# Reading the interface between a minibinder and a DivIVA protein

The starting design is a 77-residue, three-helix minibinder that lays its first two helices against a DivIVA domain-containing protein from Kroppenstedtia. All structures and binding effects here are computed; none are measured.

Target: MLTLLDLHNQEFRRAFRGYDCEEVDTYMVQVIESYEIMTRRADWSLEQGVPVTAEGKRLLSPLEIHNQEFKRKFRGYDMDHVNDFLDRVIQSMEQLIQEKDNS

Starting binder: NEYIEKFLAYARDYRAALREMRAGLRAGGITQEEQEALFAKVVAAFDLLKKYMSLVMERLGFSQGDDAELIREDKAQ

A model of the two together, with the target as the first chain:
Amino acid sequence: MLTLLDLHNQEFRRAFRGYDCEEVDTYMVQVIESYEIMTRRADWSLEQGVPVTAEGKRLLSPLEIHNQEFKRKFRGYDMDHVNDFLDRVIQSMEQLIQEKDNS
Amino acid sequence: NEYIEKFLAYARDYRAALREMRAGLRAGGITQEEQEALFAKVVAAFDLLKKYMSLVMERLGFSQGDDAELIREDKAQ
């Protein structure tokens, strides 16, 4: 399972054709925020498959991350590299969700 | 606008904290306590960044230019 350090420390290599770096960087902020809450707080729950905090803030779900699309740009982040990392985030989030349900 | 400039400033601060942490880890010879202190700086900078990220999304999510249709279609997929 990925740690918060793993998410913060992740760097993506550049490719001739890649994802828009600004979109990926902005999206990663939202991913890290959701992951931090899911790993460090106990007061979130699932509402229709989506993690939600007690105050009603919707977090990113594995499905939303899987379906996220980015604009393509020359010299952007390597698409396979980004996709592979987001897949690992999804797997870690699915584990957190399963652990939450079993508690 | 002012919210975007603050977001970008905090993004720079966050990236600077990451560079400092990575440099420390790469150089080696740092203690567990030093590593934790460097990461705490990263988390503190990130807390500010995510706060202004929410403000930017709220403020500028409604001020969409020629790309609004494209962004909306990408989300629908």
């Amino acid at each position: 399972m990925l740690t918060l350090l793993d998410l913060h420390n992740q760097e993506f290599r550049r490719a001739f054709r890649g994802y828009d770096c600004e979109e990926v960087d902005t999206y990663m902020v939202q991913v890290i925020e959701s992951y931090e809450i899911m790993t460090r707080r106990a007061d979130w729950s699932l509402e229709q498959g989506v993690p939600v905090t007690a105050e009603g803030k919707r977090l990113l779900s594995p499905l939303e991350i899987h379906n996220q699309e980015f604009k393509r740009k020359f010299r952007g982040y390597d698409m396979d590299h980004v996709n592979d990392f987001l897949d690992r985030v999804i797997q870690s989030m699915e584990q957190l969700i399963q652990e939450k349900d079993n508690s | 606008n002012e919210y975007i400039e603050k977001f970008l400033a905090y993004a720079r601060d966050y990236r600077a904290a990451l560079r400092e942490m990575r440099a420390g880890l790469r150089a080696g010879g740092i203690t567990q306590e030093e590593q934790e202190a460097l990461f705490a700086k990263v988390v503190a900078a990130f807390d500010l960044l995510k706060k202004y990220m929410s403000l930017v999304m709220e403020r500028l999510g409604f001020s969409q230019g020629d790309d609004a249709e494209l962004i909306r279609e990408d989300k629908a997929q």

The binder's Y14, L18, F39, V42 and F46 surround target H8, while its F46, L49 and M53 cover target V29. Salt bridges join binder R15, R22 and K50 to target D25, E11 and E36, respectively. Each candidate is compared with the baseline, the best design so far.

## The charged rim and the surface beyond

How do R22S and K50E affect the predicted favourability of binding? It goes down. Binder R22 hydrogen-bonds to target N9 and pairs with E11, while binder K50 pairs with target E36. The candidate cannot be placed reliably, but serine is probably too short to substitute, and glutamate would face a like charge.

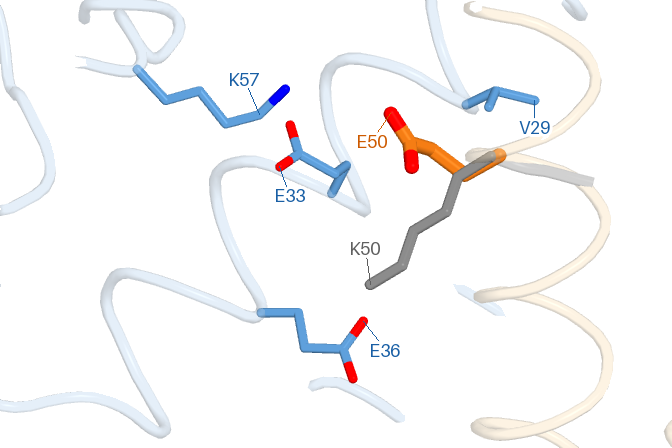
K50E near target E33 and E36, with the old side chain gray, the new one orange and target residues blue. These views use one predicted model apiece and draw its polar contacts as dashes; the text counts only contacts that most of the models share.

Does the D67E, Q77E candidate show enhanced predicted affinity? No, it is comparable, and the baseline stays. Neither original residue, in helix 3 and the tail, holds a steady target contact, and the new placement is uncertain.

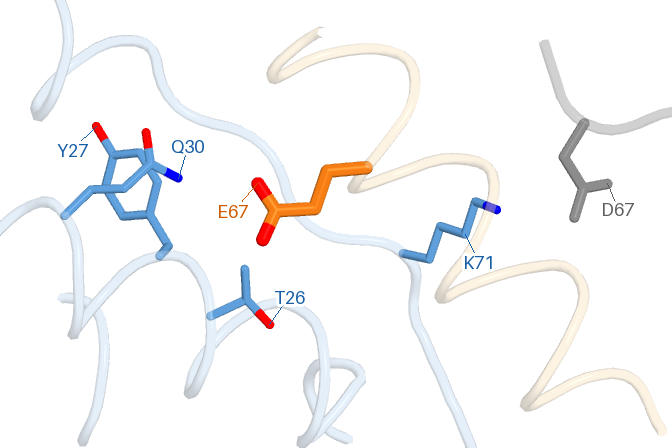
D67E laid onto the earlier pose, near target T26, Y27 and Q30.

Would swapping in K51F and Y52Q upgrade binding? Yes, it is a predicted upgrade, and both join the baseline. These helix 2 positions make no lasting target contact before or after, so the contacts don't explain the gain.

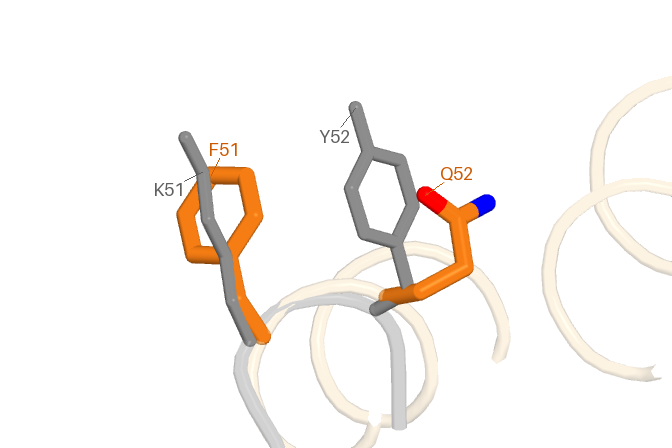
K51F and Y52Q, with no target residue close enough to draw.

## Around target H8, E11 and V29

Is the V42F, D47K candidate expected to bind worse than the baseline? Yes, far worse. Binder V42 rests against target H8, and binder D47 sits near the like-charged target E36. Lysine looks suitable there, so phenylalanine crowding H8 is the likelier cause, though no dependable structure confirms it.

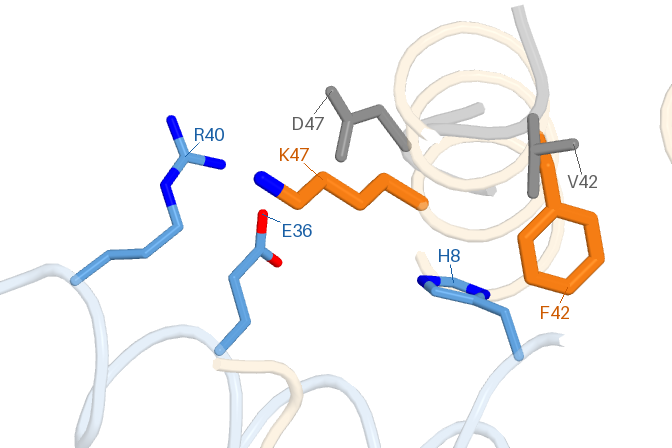
V42F and D47K laid onto the earlier pose, with target H8, E36 and R40.

Is complex formation favoured or disfavoured by L18G and M53S? Strongly disfavoured, in the prediction. Binder L18 touches target H8, and M53 lies across target V29 and Q30. The new arrangement is unresolved, but both mutations remove hydrophobic bulk, and glycine may also loosen helix 1.

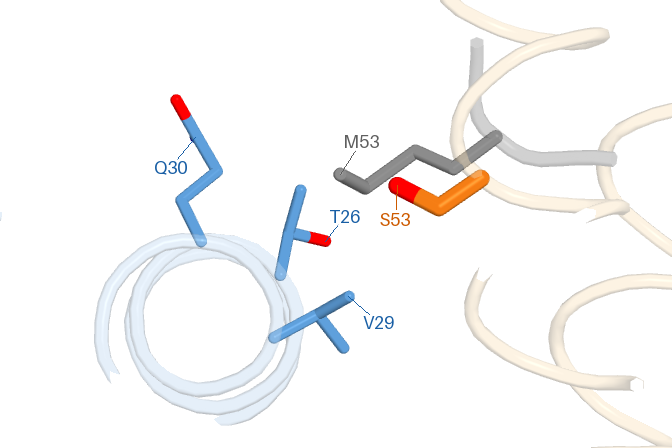
M53S beside target T26, V29 and Q30.

Are R15K and R22N likely to hurt the interaction? Yes, they are predicted to. In this baseline R15 only grazes target D25, whereas R22 engages target N9 and E11. Losing the latter arginine's reach and charge plausibly matters more, although the candidate has no trustworthy placement.

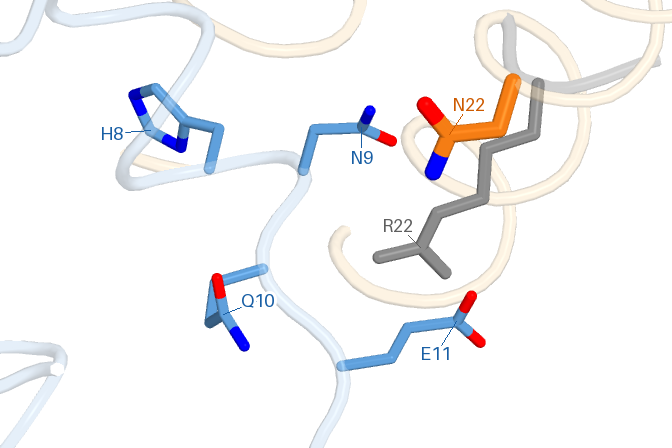
R22N laid onto the earlier pose, with target H8, N9, Q10 and E11.

What do L49N and M53S do to the computed favourability of binding? It drops sharply. Both original helix 2 residues cover target V29. Where their replacements sit is unclear, but small polar groups would be poor partners for a valine.

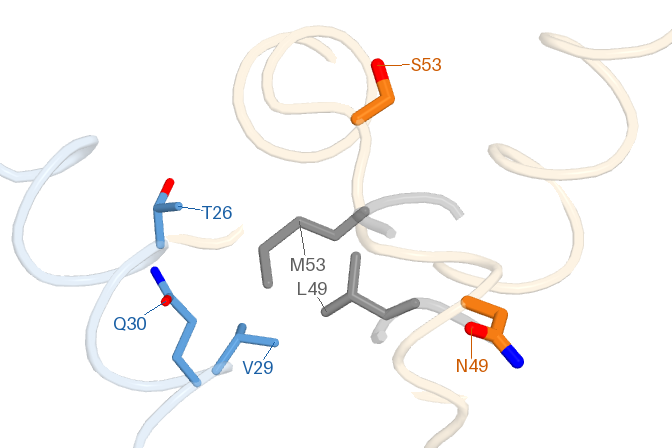
L49N and M53S near target T26, V29 and Q30.

Do L49Y and K50A enhance modelled affinity? No, it is greatly diminished. Binder L49 touches target V29, while K50 leans on target E33 and pairs with E36. Alanine cannot keep that salt bridge, and tyrosine may fit awkwardly, but the structure is too uncertain to tell.

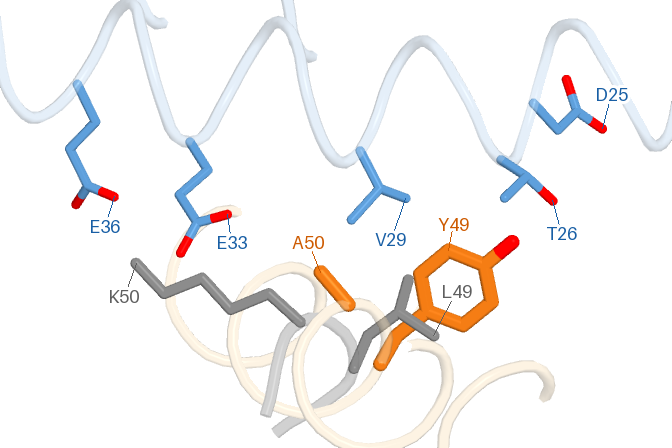
L49Y and K50A laid onto the earlier pose, near target V29, E33 and E36.

Suppose R22L and K50R go in: is that an upgrade? No, a large predicted downgrade, with no convincing placement. Arginine preserves the charge at binder position 50, but leucine cannot reproduce R22's polar bonds to target N9 and E11. That again suggests R22 matters, though it never changes alone.

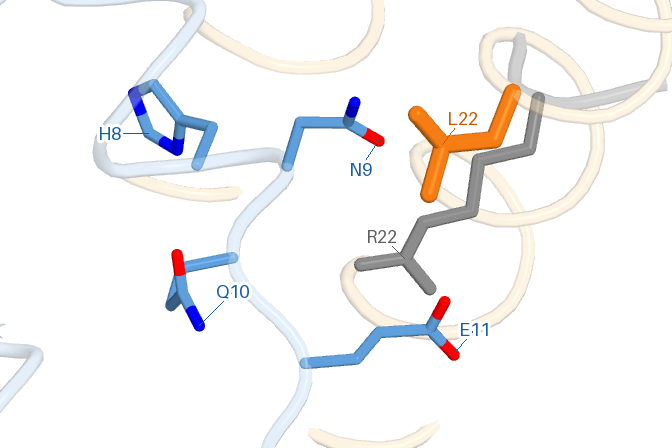
R22L laid onto the earlier pose, with target H8, N9, Q10 and E11.

Is the L18Q, F39Y candidate worse at binding? No, it is predicted to be better, and becomes the baseline. Binder Q18 trades packing against target H8 for a hydrogen bond to its backbone. Y39 keeps the ring's contacts with target L5 and H8 but leaves L4. The binder shifts, its M21 reaching target H8 and its R22 exchanging one hydrogen bond to target N9 for one to the Q10 backbone. Either mutation could be responsible.

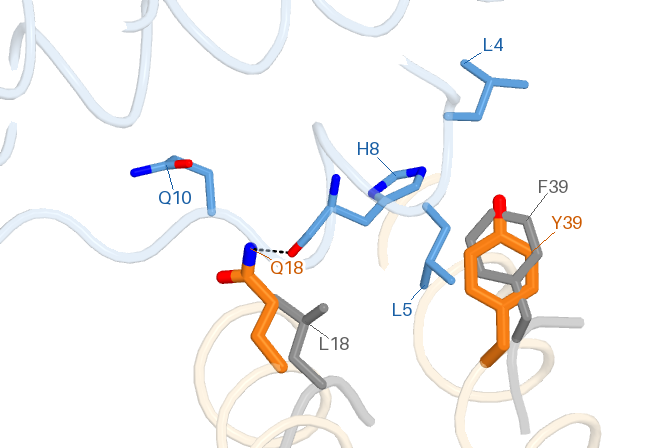
L18Q and F39Y with target L4, L5, H8 and Q10.

## Helix 3 and the H8 pocket

Do L70I and R72P favour or disfavour complex formation? Neither, by the prediction, so the baseline stands. The binder shifts, but neither helix 3 position holds onto the target before or after, which may be why even a helix-disrupting proline is tolerated.

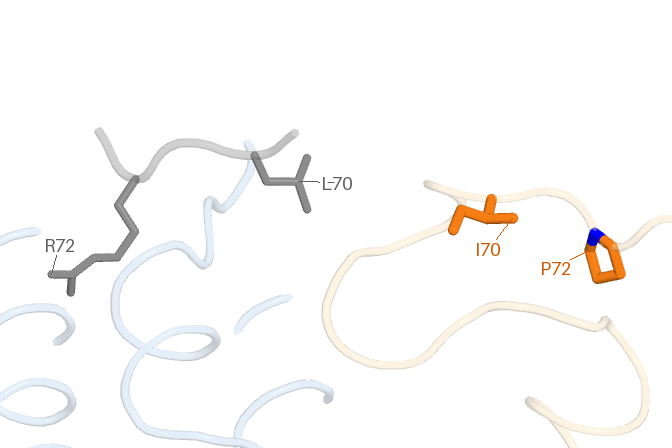
L70I and R72P, with the old binder laid onto the new pose and no target residue near enough to draw.

Should we expect D67N and I71H to hurt the interaction? No, they are predicted to help, and both are kept. Neither position had a steady contact. Now the binder moves, N67 brushes target T26 and Q30, and binder F7 meets T26, while H71 stays unengaged. Shedding a negative charge near an acidic target surface may contribute.

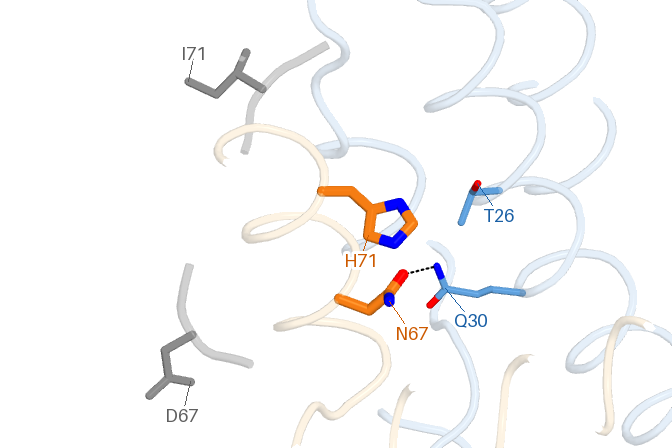
D67N and I71H near target T26 and Q30, with the old binder laid onto the new pose.

How does the predicted favourability of binding respond to Q18L and H71I? It rises greatly, and both reversions enter the baseline. Binder L18 gives up the backbone hydrogen bond to nestle against target H8 again. In the shifted complex, binder I71 and A68 meet target E22, while binder R15 and L49 lose their hold on target D25 and V29. The gain may come from helix 3 settling against the target, from the leucine, or from both.

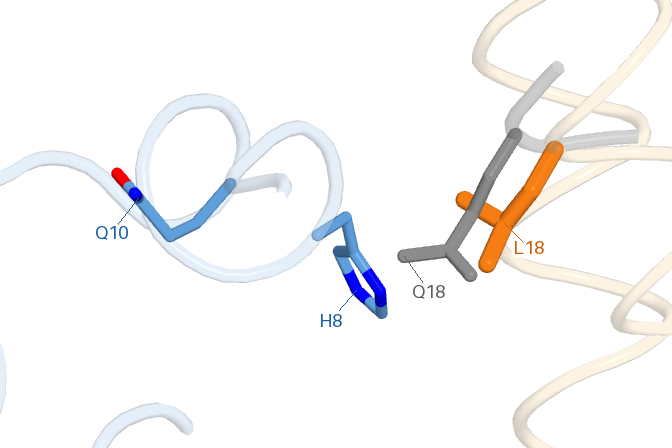
Q18L beside target H8 and Q10.

Does the L18E, M21E candidate have enhanced computed affinity? No, it is much diminished. These helix 1 residues cover target H8, L5 and N9. No reliable complex emerges, but burying two carboxylates against an already acidic target is probably costly.

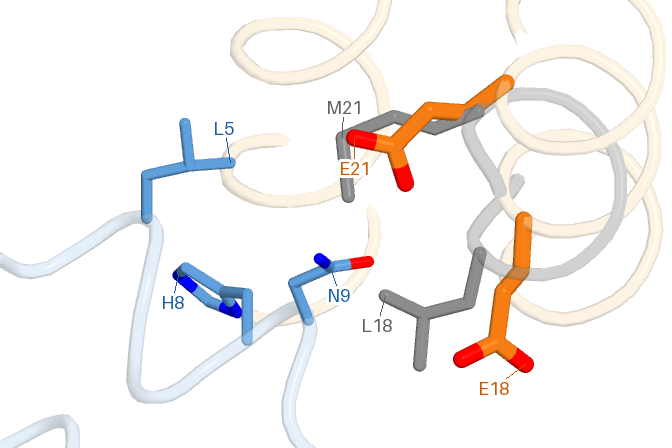
L18E and M21E laid onto the earlier pose, with target L5, H8 and N9.

## Along helices 2 and 3

Would M53T and N67H be an upgrade for binding? No, a steep predicted downgrade. Binder M53 contacts target V29, and N67 skims target T26. The new geometry is uncertain, though short, branched threonine may lack methionine's reach.

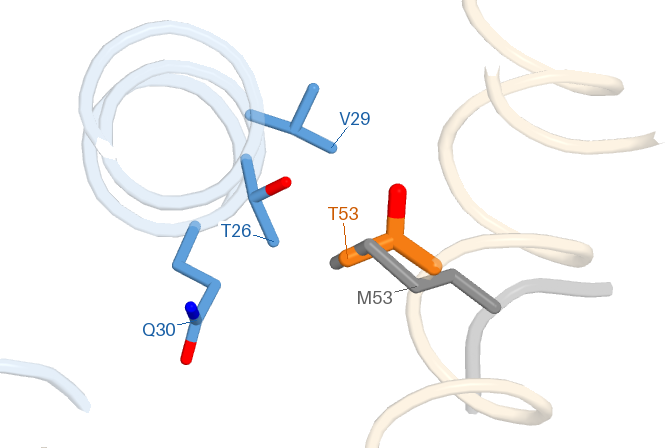
M53T near target T26, V29 and Q30.

Does the Q64L, A68G candidate bind worse in the model? Yes, much worse. On helix 3, Q64 lies against target T26 and Q30, and A68 against target E22 and E23. Leucine may suit that polar patch poorly and glycine may weaken the helix, but there is no firm structure to check.

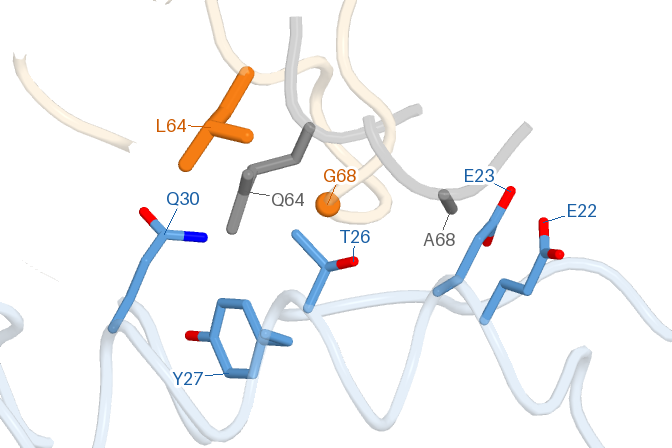
Q64L and A68G with target E22, E23, T26 and Q30.

Is complex formation favoured by M53L and K75W? It is predicted to be strongly disfavoured. Leucine still touches target V29, while tryptophan replaces binder K75's salt bridge to target E22 with packing against E22 and D25. Binder I71 loses E22, and binder R22 loses two backbone hydrogen bonds. New polar contacts elsewhere apparently fail to compensate.

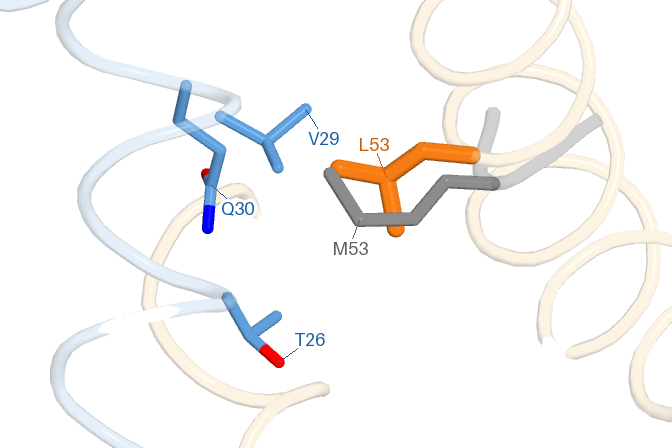
M53L beside target T26, V29 and Q30.

Are Y39G and L49Y likely to harm the interaction? Yes, the predicted harm is large. Binder Y49 sits against target V29, which leucine only grazed. However, G39 loses the ring that covered target L5 and H8 and scarcely reaches L5, probably the greater effect.

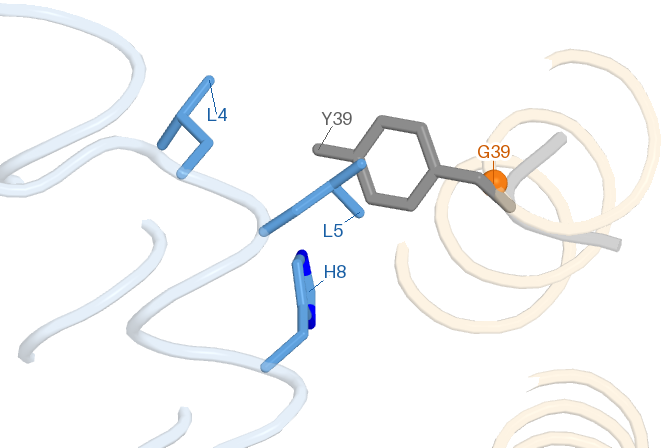
Y39G with target L4, L5 and H8.

## The whole interface

The best design is the baseline reached through Q18L and H71I. It differs from the start by F39Y, K51F, Y52Q and D67N, and is predicted to bind far better, with a confidently modelled interface.

Final binder: NEYIEKFLAYARDYRAALREMRAGLRAGGITQEEQEALYAKVVAAFDLLKFQMSLVMERLGFSQGDNAELIREDKAQ

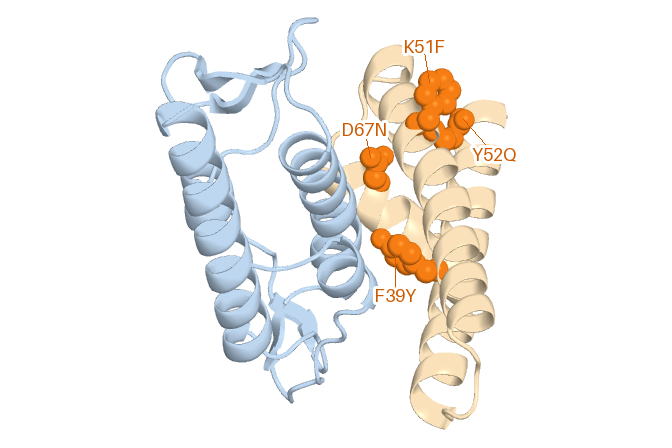
The final complex, with the target pale blue, the binder pale orange and side chains that differ from the start as orange spheres.

The predictions favour a snug, largely hydrophobic pocket around target L5 and H8, built from binder Y14, L18, M21, an aromatic ring at 39, a compact V42 and F46. Over target V29, they favour flexible methionine at binder position 53.

Around that core, they favour long, positive binder side chains: R22 for target E11 and the neighbouring backbone, R26 for E11, K50 for E36, and R72 and K75 for the D20 and E22 patch. Helix 3 also lies against the target through Q64, A68 and I71, with neutral asparagine at 67.

Because the mutations come in pairs, individual preferences remain inferences. Still, the predictions argue against stripping the core down to glycine or serine, putting acids or much extra bulk beside target H8, and removing the positive charges at binder positions 22, 50 and 75.